Engineer: The target is fluoroacetyl-CoA thioesterase from Nitrososphaerota, possibly just one domain: MKFDIKKGAKYDRRIKVEHNQTTSFLWEGENVFSTPSMISEMEETCRLLLKEQFLKSKPDWDSVGTIVDVKHIAATPVGAEILLKAEVIETDARRILFKVSAEDRLELIGEGRHERFIINIPRFKERFYQKVKRLDNLKNPNPN

The starting design is a 76-residue minibinder: QKDYTIDPSYDIDDDDDDDNTASFLFMAFDEDGNLADYSFLRVRKSSGAGPFTEEDLPELFLFFVERFLELLLALQ

In silico complex, binder last:
């Protein structure tokens, strides 16, 4: 399968920080956009870049994240708008390297690199359920 | 069906005056001991973002493990 991913392809998305995306901050009563949530939103931005621009005609194909290398630069409160940006900077068959960034309305809050690996969903499901079956056999041994 | 040996490692550096870093690395080795693939997460936090919290680090680790397992299943 050839996907013809274009180096330099870009995708932007806007989110609003929800309460369930926050963690405690330095003082009581304040919660801020968590580092795991920022990473999750950066990954989703890269996934959507591929899905919407290169995999739209290939519904059985998606991607998984393999490398995350990012810096969380500034704190952002609940309810703030975040602009996420992704750009394809390298491709190698099914491995796609992105640069990513996140900014609130005042400043850059995070940036870095992310790698995704393009997968076939039906094949992935088959392998997963084979593993579930193998694990289930270990949990339920022969009758006593 | 191929089996892989997984070798996880991590390093957390939370020095007060420098960027705090959490790094997670998983390496998958085939039956011959050759490196088949790897996955890593490295996150650095500037002082403006605050320190890593007790909630952040386990969540980052779980997130990383889930993504790595998905890659291993795809390799098989």
């Amino acid at each position: 399968m050839k996907f013809d991913i274009k180096k330099g392809a870009k995708y932007d998305r806007r989110i609003k920080v929800e309460h369930n995306q926050t963690t405690s901050f330095l003082w009581e009563g304040e919660n801020v956009f968590s580092t795991p949530s920022m990473i999750s939103e950066m990954e989703e931005t890269c996934r959507l870049l591929l899905k919407e621009q290169f995999l739209k005609s290939k519904p059985d194909w998606d991607s998984v994240g393999t490398i995350v290398d990012v810096k969380h630069i500034a704190a952002t409160p609940v309810g703030a708008e975040i602009l996420l940006k992704a750009e394809v900077i390298e491709t190698d068959a099914r491995r796609i390297l992105f640069k990513v960034s996140a900014e609130d309305r005042l400043e850059l809050i995070g940036e870095g690199r992310h790698e995704r690996f393009i997968i076939n969903i039906p094949r992935f499901k088959e392998r997963f359920y084979q593993k579930v079956k193998r694990l289930d056999n270990l949990k339920n041994p022969n009758p006593n | 069906q191929k089996d892989y040996t997984i070798d996880p490692s991590y390093d957390i550096d939370d020095d007060d005056d420098d960027d705090n870093t959490a790094s997670f690395l998983f390496m998958a080795f085939d039956e011959d001991g050759n490196l088949a693939d790897y996955s890593f997460l490295r996150v650095r936090k500037s002082s403006g973002a605050g320190p890593f919290t007790e909630e952040d680090l386990p969540e980052l680790f779980l997130f990383f493990v889930e993504r790595f397992l998905e890659l291993l299943l795809a390799l098989q």

Where does it sit?

Analyst: Its third strand pairs with the target strand from Thr66 to His72, and the following loop passes target Ile73 to Ala75. Its helix runs from target Pro36, Ile39 and Glu43 to Phe124 and Arg127. All structures and binding outcomes here are predictions, with no experimental measurements behind them.

Engineer: Each mutant is compared with the baseline, the best design so far. Take Asp37Tyr + Phe40Thr + Glu59Lys + Glu70Tyr. On the target, the old residues respectively meet Arg95, the strand around Ile67, Pro36, and Val64 with Phe124.

Analyst: Predicted affinity is essentially unchanged, so the baseline stays. The salt bridge to target Arg95 goes, but Thr40 keeps the backbone pairing. New helix contacts with target Phe117 and Ile119 may offset the losses.

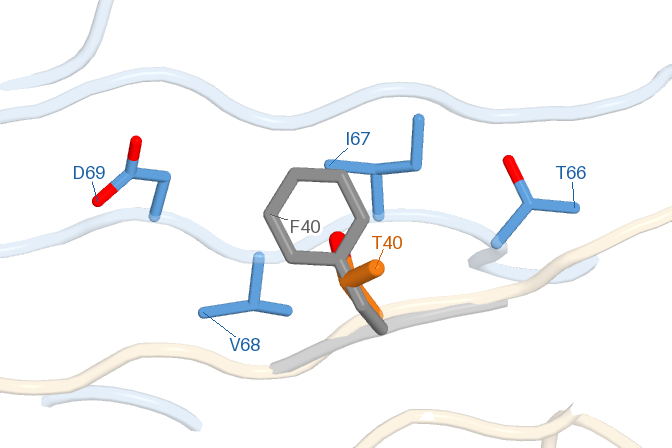
Phe40Thr beside target Thr66 to Asp69, with the old side chain gray, the new one orange and target residues blue. These views use one predicted model apiece and draw its polar contacts as dashes; some don't hold up in repeat predictions, and the text doesn't count them.

Engineer: Phe40Val + Lys45Ala + Ser46Pro + Ala49Gly? Phe40 pairs with the target strand, Lys45 hydrogen-bonds to target Thr35, and Ser46 and Ala49 make backbone bonds to target His72 and Ile73.

Analyst: Predicted affinity decreases sharply, and no reliable binding position emerges. Proline lacks a backbone NH and could disrupt the pairing, though no swap is isolated.

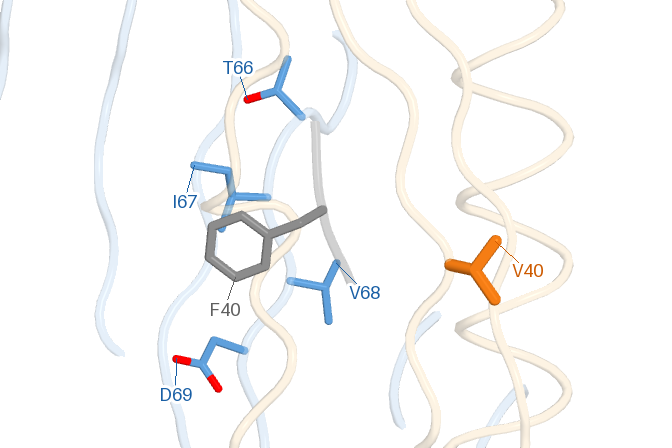
Phe40Val overlaid on the baseline pose, near target Thr66 to Asp69.

Engineer: What about Arg44Gln + Leu60Ile? Arg44 pairs with the target strand and forms a salt bridge with its Asp69; Leu60 rests on target Pro36.

Analyst: This mutant is far inferior by the score, with uncertain placement. Glutamine lacks the charge for that bridge, and beta-branched isoleucine suits helices less well; either could matter.

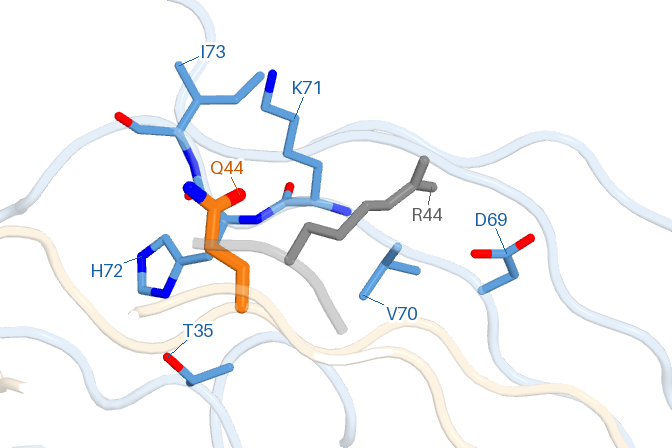
Arg44Gln overlaid on the baseline pose, near target Thr35 and Asp69 to Ile73.

Engineer: And Leu41His, where the strand's leucine touches target Val68?

Analyst: Predicted affinity increases, making this the baseline. His41 contacts target Ile67 and Val68 and hydrogen-bonds to the Val68 backbone. The binder's helix gains contacts with target Val68, Phe117 and Arg127, although its strand loses hydrogen bonds to Thr66. A flat ring plausibly covers this stretch better.

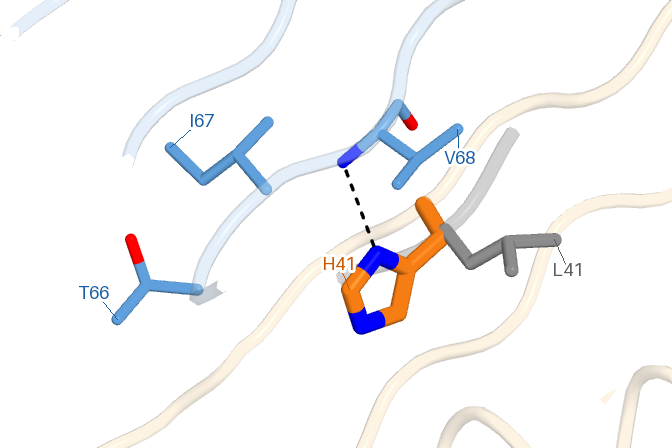
Leu41His beside target Thr66, Ile67 and Val68.

Engineer: Phe64Trp + Arg67Asn, in the helix? Phe64 touches target Val68, while Arg67 lies on target Gly65 and forms a salt bridge with Glu43.

Analyst: There is a large decrease in predicted affinity and no dependable pose. Tryptophan may crowd the interface, or asparagine may be too short to reach target Glu43.

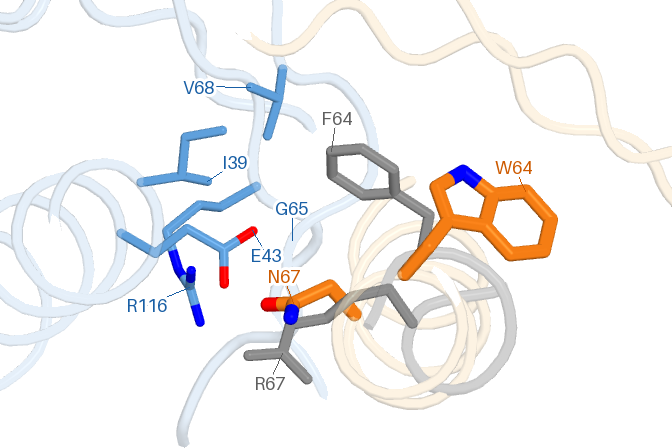
Phe64Trp and Arg67Asn overlaid on the baseline pose, near target Ile39, Glu43, Gly65 and Val68.

Engineer: How does Arg42Met + Lys45Val fare? Arg42 pairs with the target strand and bridges to its Asp69; Lys45 hydrogen-bonds to target Thr35.

Analyst: By the score it is much inferior, and its docking is unresolved. Neither hydrophobic side chain can make those polar bonds, which may explain the drop.

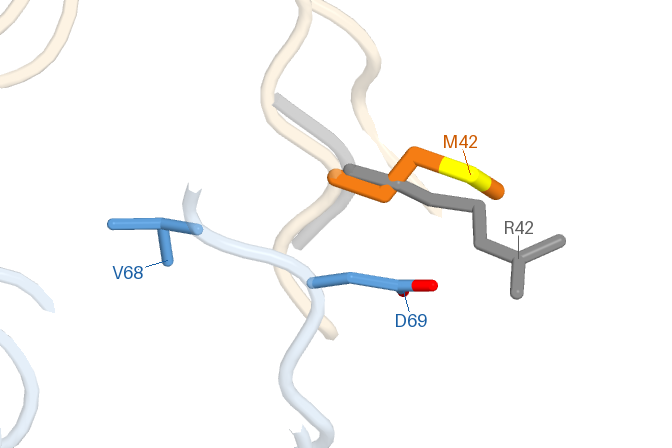
Arg42Met overlaid on the baseline pose, near target Val68 and Asp69.

Engineer: Tyr10Ala + Asp56Glu? Tyr10 has no lasting target contact, and Asp56, in the helix, only grazes target Thr23 and Ser34 to Pro36.

Analyst: The pair is superior by the score and joins the baseline. Glu56 lies against target Thr23 and Pro36 and hydrogen-bonds to the Thr35 backbone. Its extra methylene probably supplies the reach, though Ala10, still away from the target, could contribute indirectly.

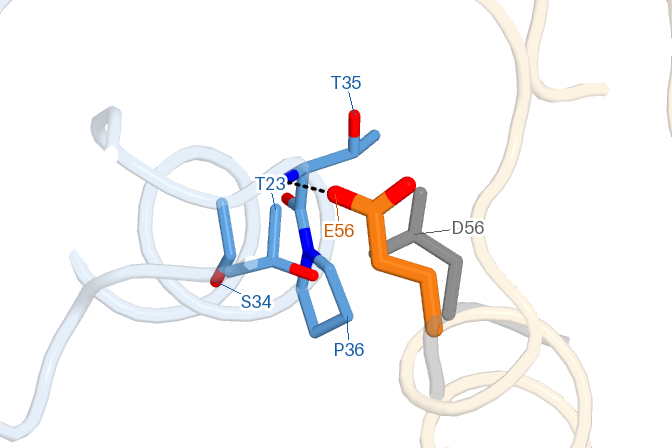
Asp56Glu beside target Thr23, Ser34, Thr35 and Pro36.

Engineer: Lys2Asn + Leu60Phe? Lys2 makes no stable target contact, and Leu60 sits on target Pro36.

Analyst: Predicted affinity decreases. Phe60 spreads across target Thr35, Pro36 and Ile39, and Asn2 brushes target Arg134. The contacts don't explain the loss; touching more residues need not mean fitting better.

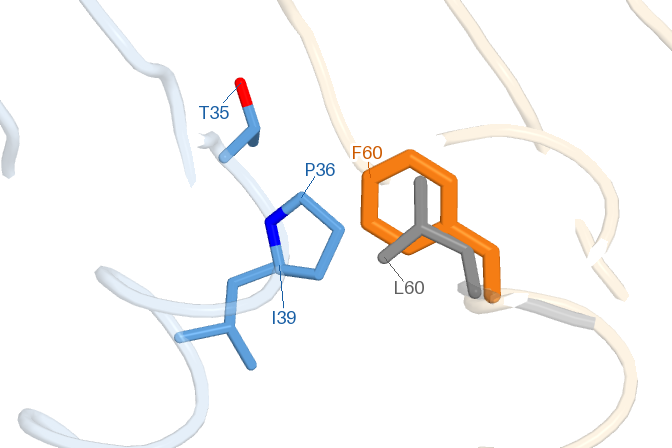
Leu60Phe beside target Thr35, Pro36 and Ile39.

Engineer: Consider Val43Met + Gln76Phe. Val43 touches target Ile39; terminal Gln76 lies against target Arg127 and bonds to it through its backbone.

Analyst: That mutant is inferior by the score. Met43 still meets target Ile39, but Phe76 hardly reaches Arg127. Losing that terminal hold may be the cost, as may replacing a strand-favoring valine.

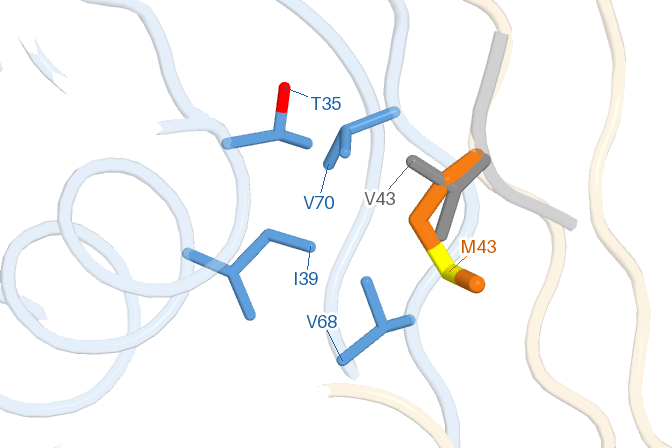
Val43Met beside target Thr35, Ile39, Val68 and Val70.

Engineer: Gly48Lys + Arg67Gln? Gly48, in the loop, makes a backbone bond with target Ala75, and Arg67 has its salt bridge to target Glu43.

Analyst: Predicted affinity increases, and both swaps carry forward. Lys48 lies along target Ala74 and forms a salt bridge with Glu107. Gln67 hydrogen-bonds to target Glu43, so a neutral donor seems sufficient there. The new charge pair may outweigh the loop's lost backbone bonds to target Ile73 and Ala75.

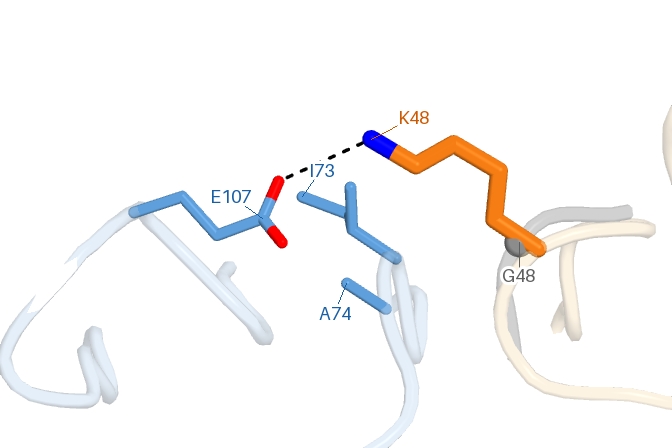
Gly48Lys beside target Ile73, Ala74 and Glu107.

Engineer: Lys48Arg + Phe52Gly + Leu60Tyr + Gln67His? The old residues meet target Glu107, Thr35, Pro36 and Glu43, in that order.

Analyst: Predicted affinity decreases steeply, leaving no trustworthy pose. Arginine keeps the charge, but glycine removes a ring and tyrosine adds bulk by target Pro36. Their effects can't be separated.

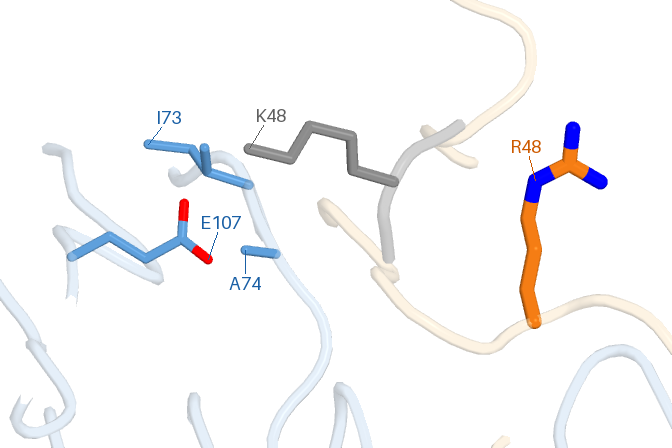
Lys48Arg overlaid on the baseline pose, near target Ile73, Ala74 and Glu107.

Engineer: Arg42Leu + Ser46Asn + Ala49Gly + Phe63Tyr? Arg42 bridges to target Asp69, Ser46 bonds to target His72 and Ile73, Ala49 touches target His72 and Ala74, and Phe63 covers target Ser40 and Glu43.

Analyst: It is markedly inferior by the score and can't be placed reliably. Again a large drop accompanies losing Arg42, suggesting its charge matters, but the other swaps cloud that inference.

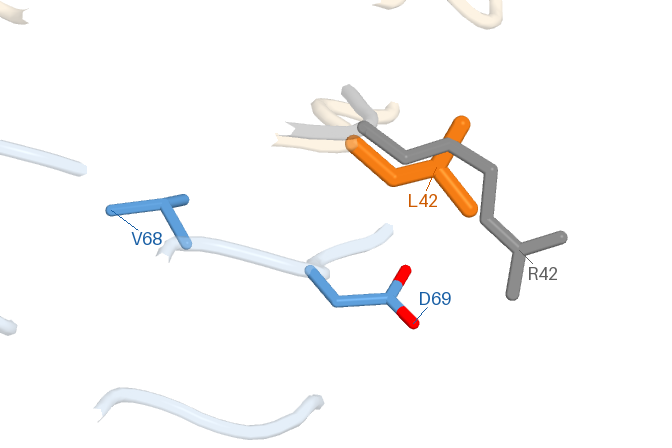
Arg42Leu overlaid on the baseline pose, near target Val68 and Asp69.

Engineer: What of Ser39Ile + Ala74Ser? Ser39 skims target Thr66. Binder Ala74 touches target Ile119 and Phe124, and its backbone bonds to Arg127.

Analyst: A large decrease in predicted affinity follows, with the binding position unclear. One swap adds bulk to the strand and the other adds polarity to the helix; this pair alone can't say which matters.

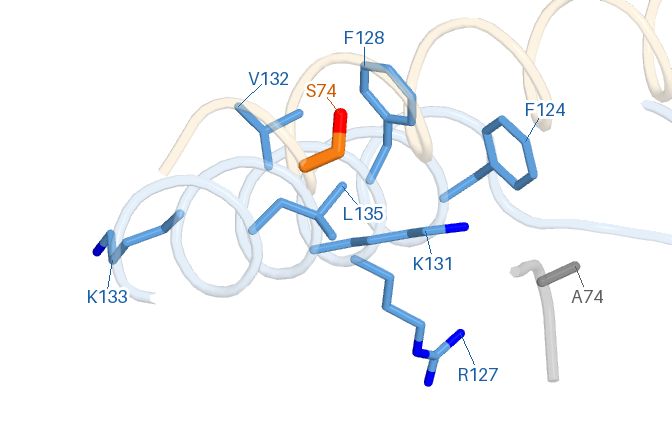
Ala74Ser overlaid on the baseline pose, near target Phe124, Arg127, Phe128 and Lys131.

Engineer: His41Phe + Leu71Phe + Leu73Glu + Ala74Ser? His41 contacts target Ile67 and Val68, and Leu71 target Val64, Thr66 and Phe117. Leu73 and Ala74 both touch target Phe124.

Analyst: This one is superior by the score and becomes the baseline. Phe41 spans target Thr66 to Val68, so a ring apparently serves without histidine's hydrogen bond. Phe71 meets target Thr66 and Phe117, and Ser74 meets Ile119. Glu73 keeps target Phe124 and adds a salt bridge to Arg127. Ring packing and charge pairing may both help, but no single swap can be credited.

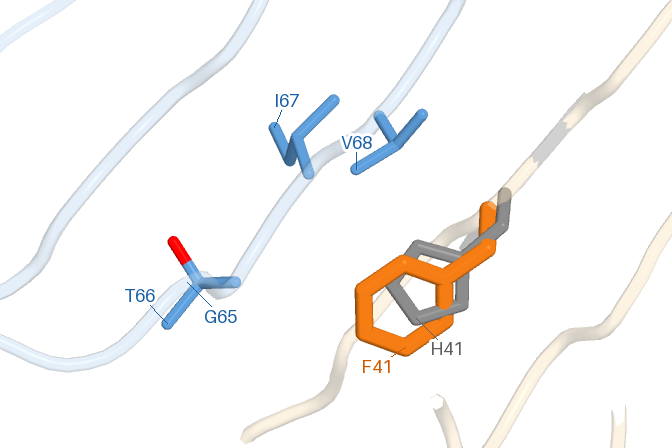
His41Phe beside target Gly65 to Val68.

Engineer: Ala49Tyr alone? The loop's alanine touches target His72 and Ala74.

Analyst: Predicted affinity decreases. Tyr49 also reaches target Phe25 and Ala75, but hydrogen bonds from binder Lys45, Ser46 and Glu73 disappear. The big ring probably shifts the binder out of its fit.

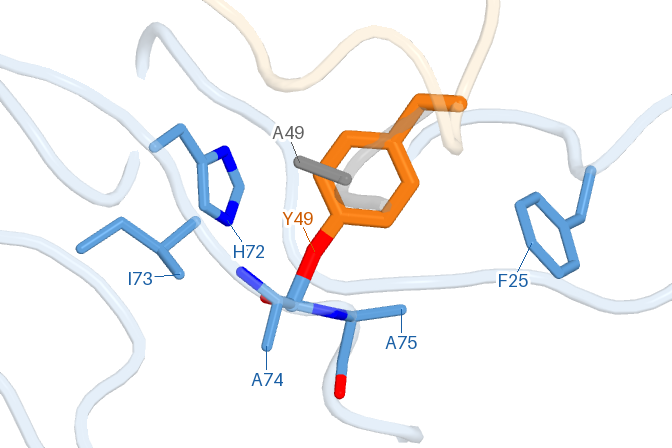
Ala49Tyr beside target Phe25 and His72 to Ala75, with the old binder overlaid on the new pose.

Engineer: And Glu70Leu, where the helix's glutamate touches target Val64?

Analyst: It is about level by the score, so the baseline stands. Leu70 keeps that contact, while a few others slip, including some with target Arg127. Charge seems unimportant here, consistent with the earlier mutant containing Tyr70.

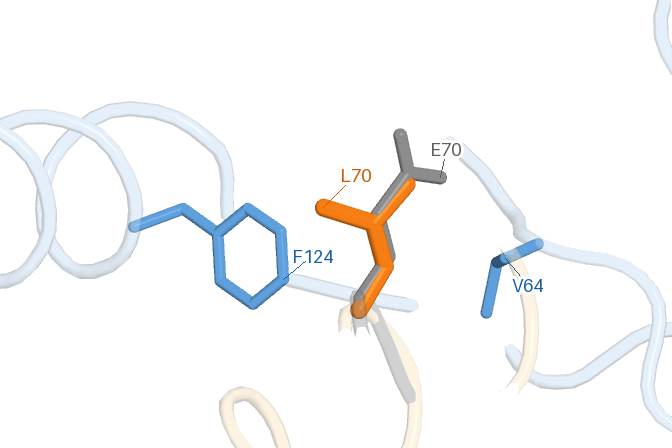
Glu70Leu beside target Val64 and Phe124.

Engineer: Ser39Ile by itself? The serine now rests against target Thr66.

Analyst: Predicted affinity decreases greatly. Ile39 of the binder still touches target Thr66, but Phe41 loses that contact and Glu73 loses its salt bridge to target Arg127. The branched side chain probably crowds the interface. Since Ser74 is tolerated in the baseline, this swap likely also drove the drop with Ser39Ile + Ala74Ser.

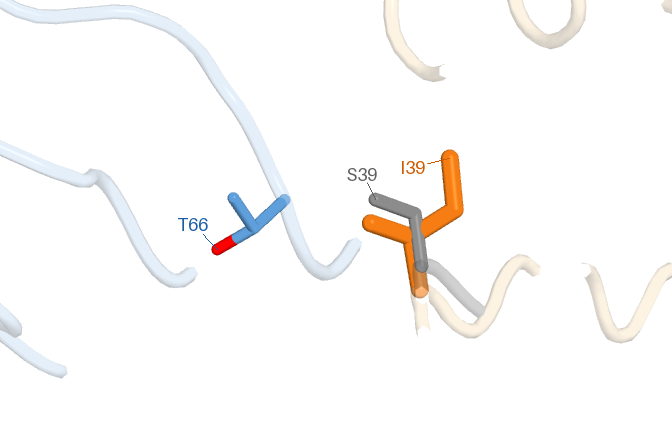
Ser39Ile beside target Thr66.

Engineer: Val43Ile + Phe52Val + Glu55Arg + Phe63Leu? Val43 touches target Ile39, Phe52 target Thr35, and Phe63 target Ser40 and Glu43; Glu55 lightly contacts target Thr23 and Ser24.

Analyst: The mutant is far inferior by the score, without a credible pose. Removing two rings may leave the target helix poorly covered, though the other swaps could contribute.

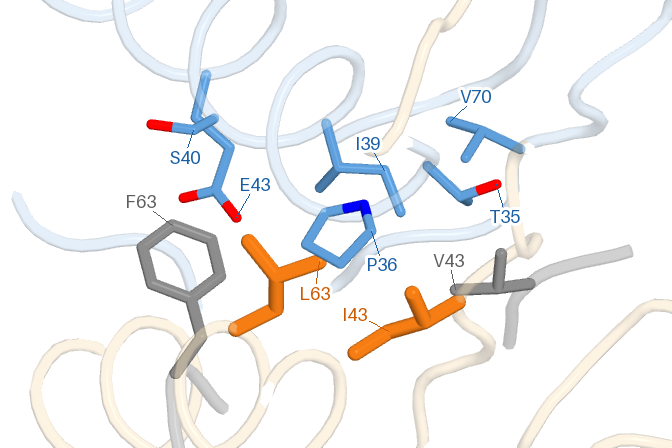
Phe63Leu and Val43Ile overlaid on the baseline pose, near target Thr35, Pro36, Ile39, Ser40 and Glu43.

Engineer: Which design is best overall?

Analyst: The baseline established by His41Phe + Leu71Phe + Leu73Glu + Ala74Ser. Relative to the start it carries Tyr10Ala + Leu41Phe + Gly48Lys + Asp56Glu + Arg67Gln + Leu71Phe + Leu73Glu + Ala74Ser. Its predicted affinity is far higher, and its interface is modelled with confidence.

Its sequence is: QKDYTIDPSADIDDDDDDDNTASFLFMAFDEDGNLADYSFFRVRKSSKAGPFTEEELPELFLFFVEQFLEFLESLQ

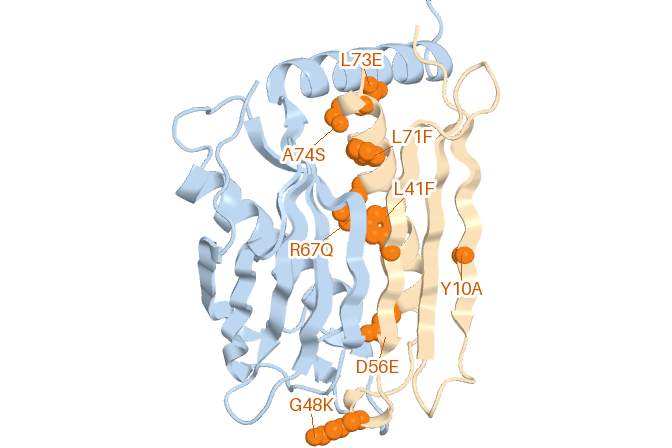
The final complex, with the target pale blue, the binder pale orange and side chains differing from the start as orange spheres.

Engineer: So what does this target want from a binder?

Analyst: The predictions favor a strand, binder positions 40 to 46, paired with target Thr66 to His72, with a ring at 41 and small residues at 39 and 49. They favor Arg42 facing target Asp69, Lys48 facing Glu107 and Glu73 facing Arg127, plus hydrogen bonds from Lys45 and Glu56 to target Thr35 and from Gln67 to Glu43. Leu60 and phenylalanines at 52, 63, 64 and 71 supply packing. Most of these preferences rest on grouped swaps.

Binder position 70 appears tolerant. The clearest things to avoid are isoleucine at 39 and tyrosine at 49. More tentatively, the predictions disfavor hydrophobic replacements for Arg42 or Lys45, losing Arg44, proline at 46 and larger side chains at 60.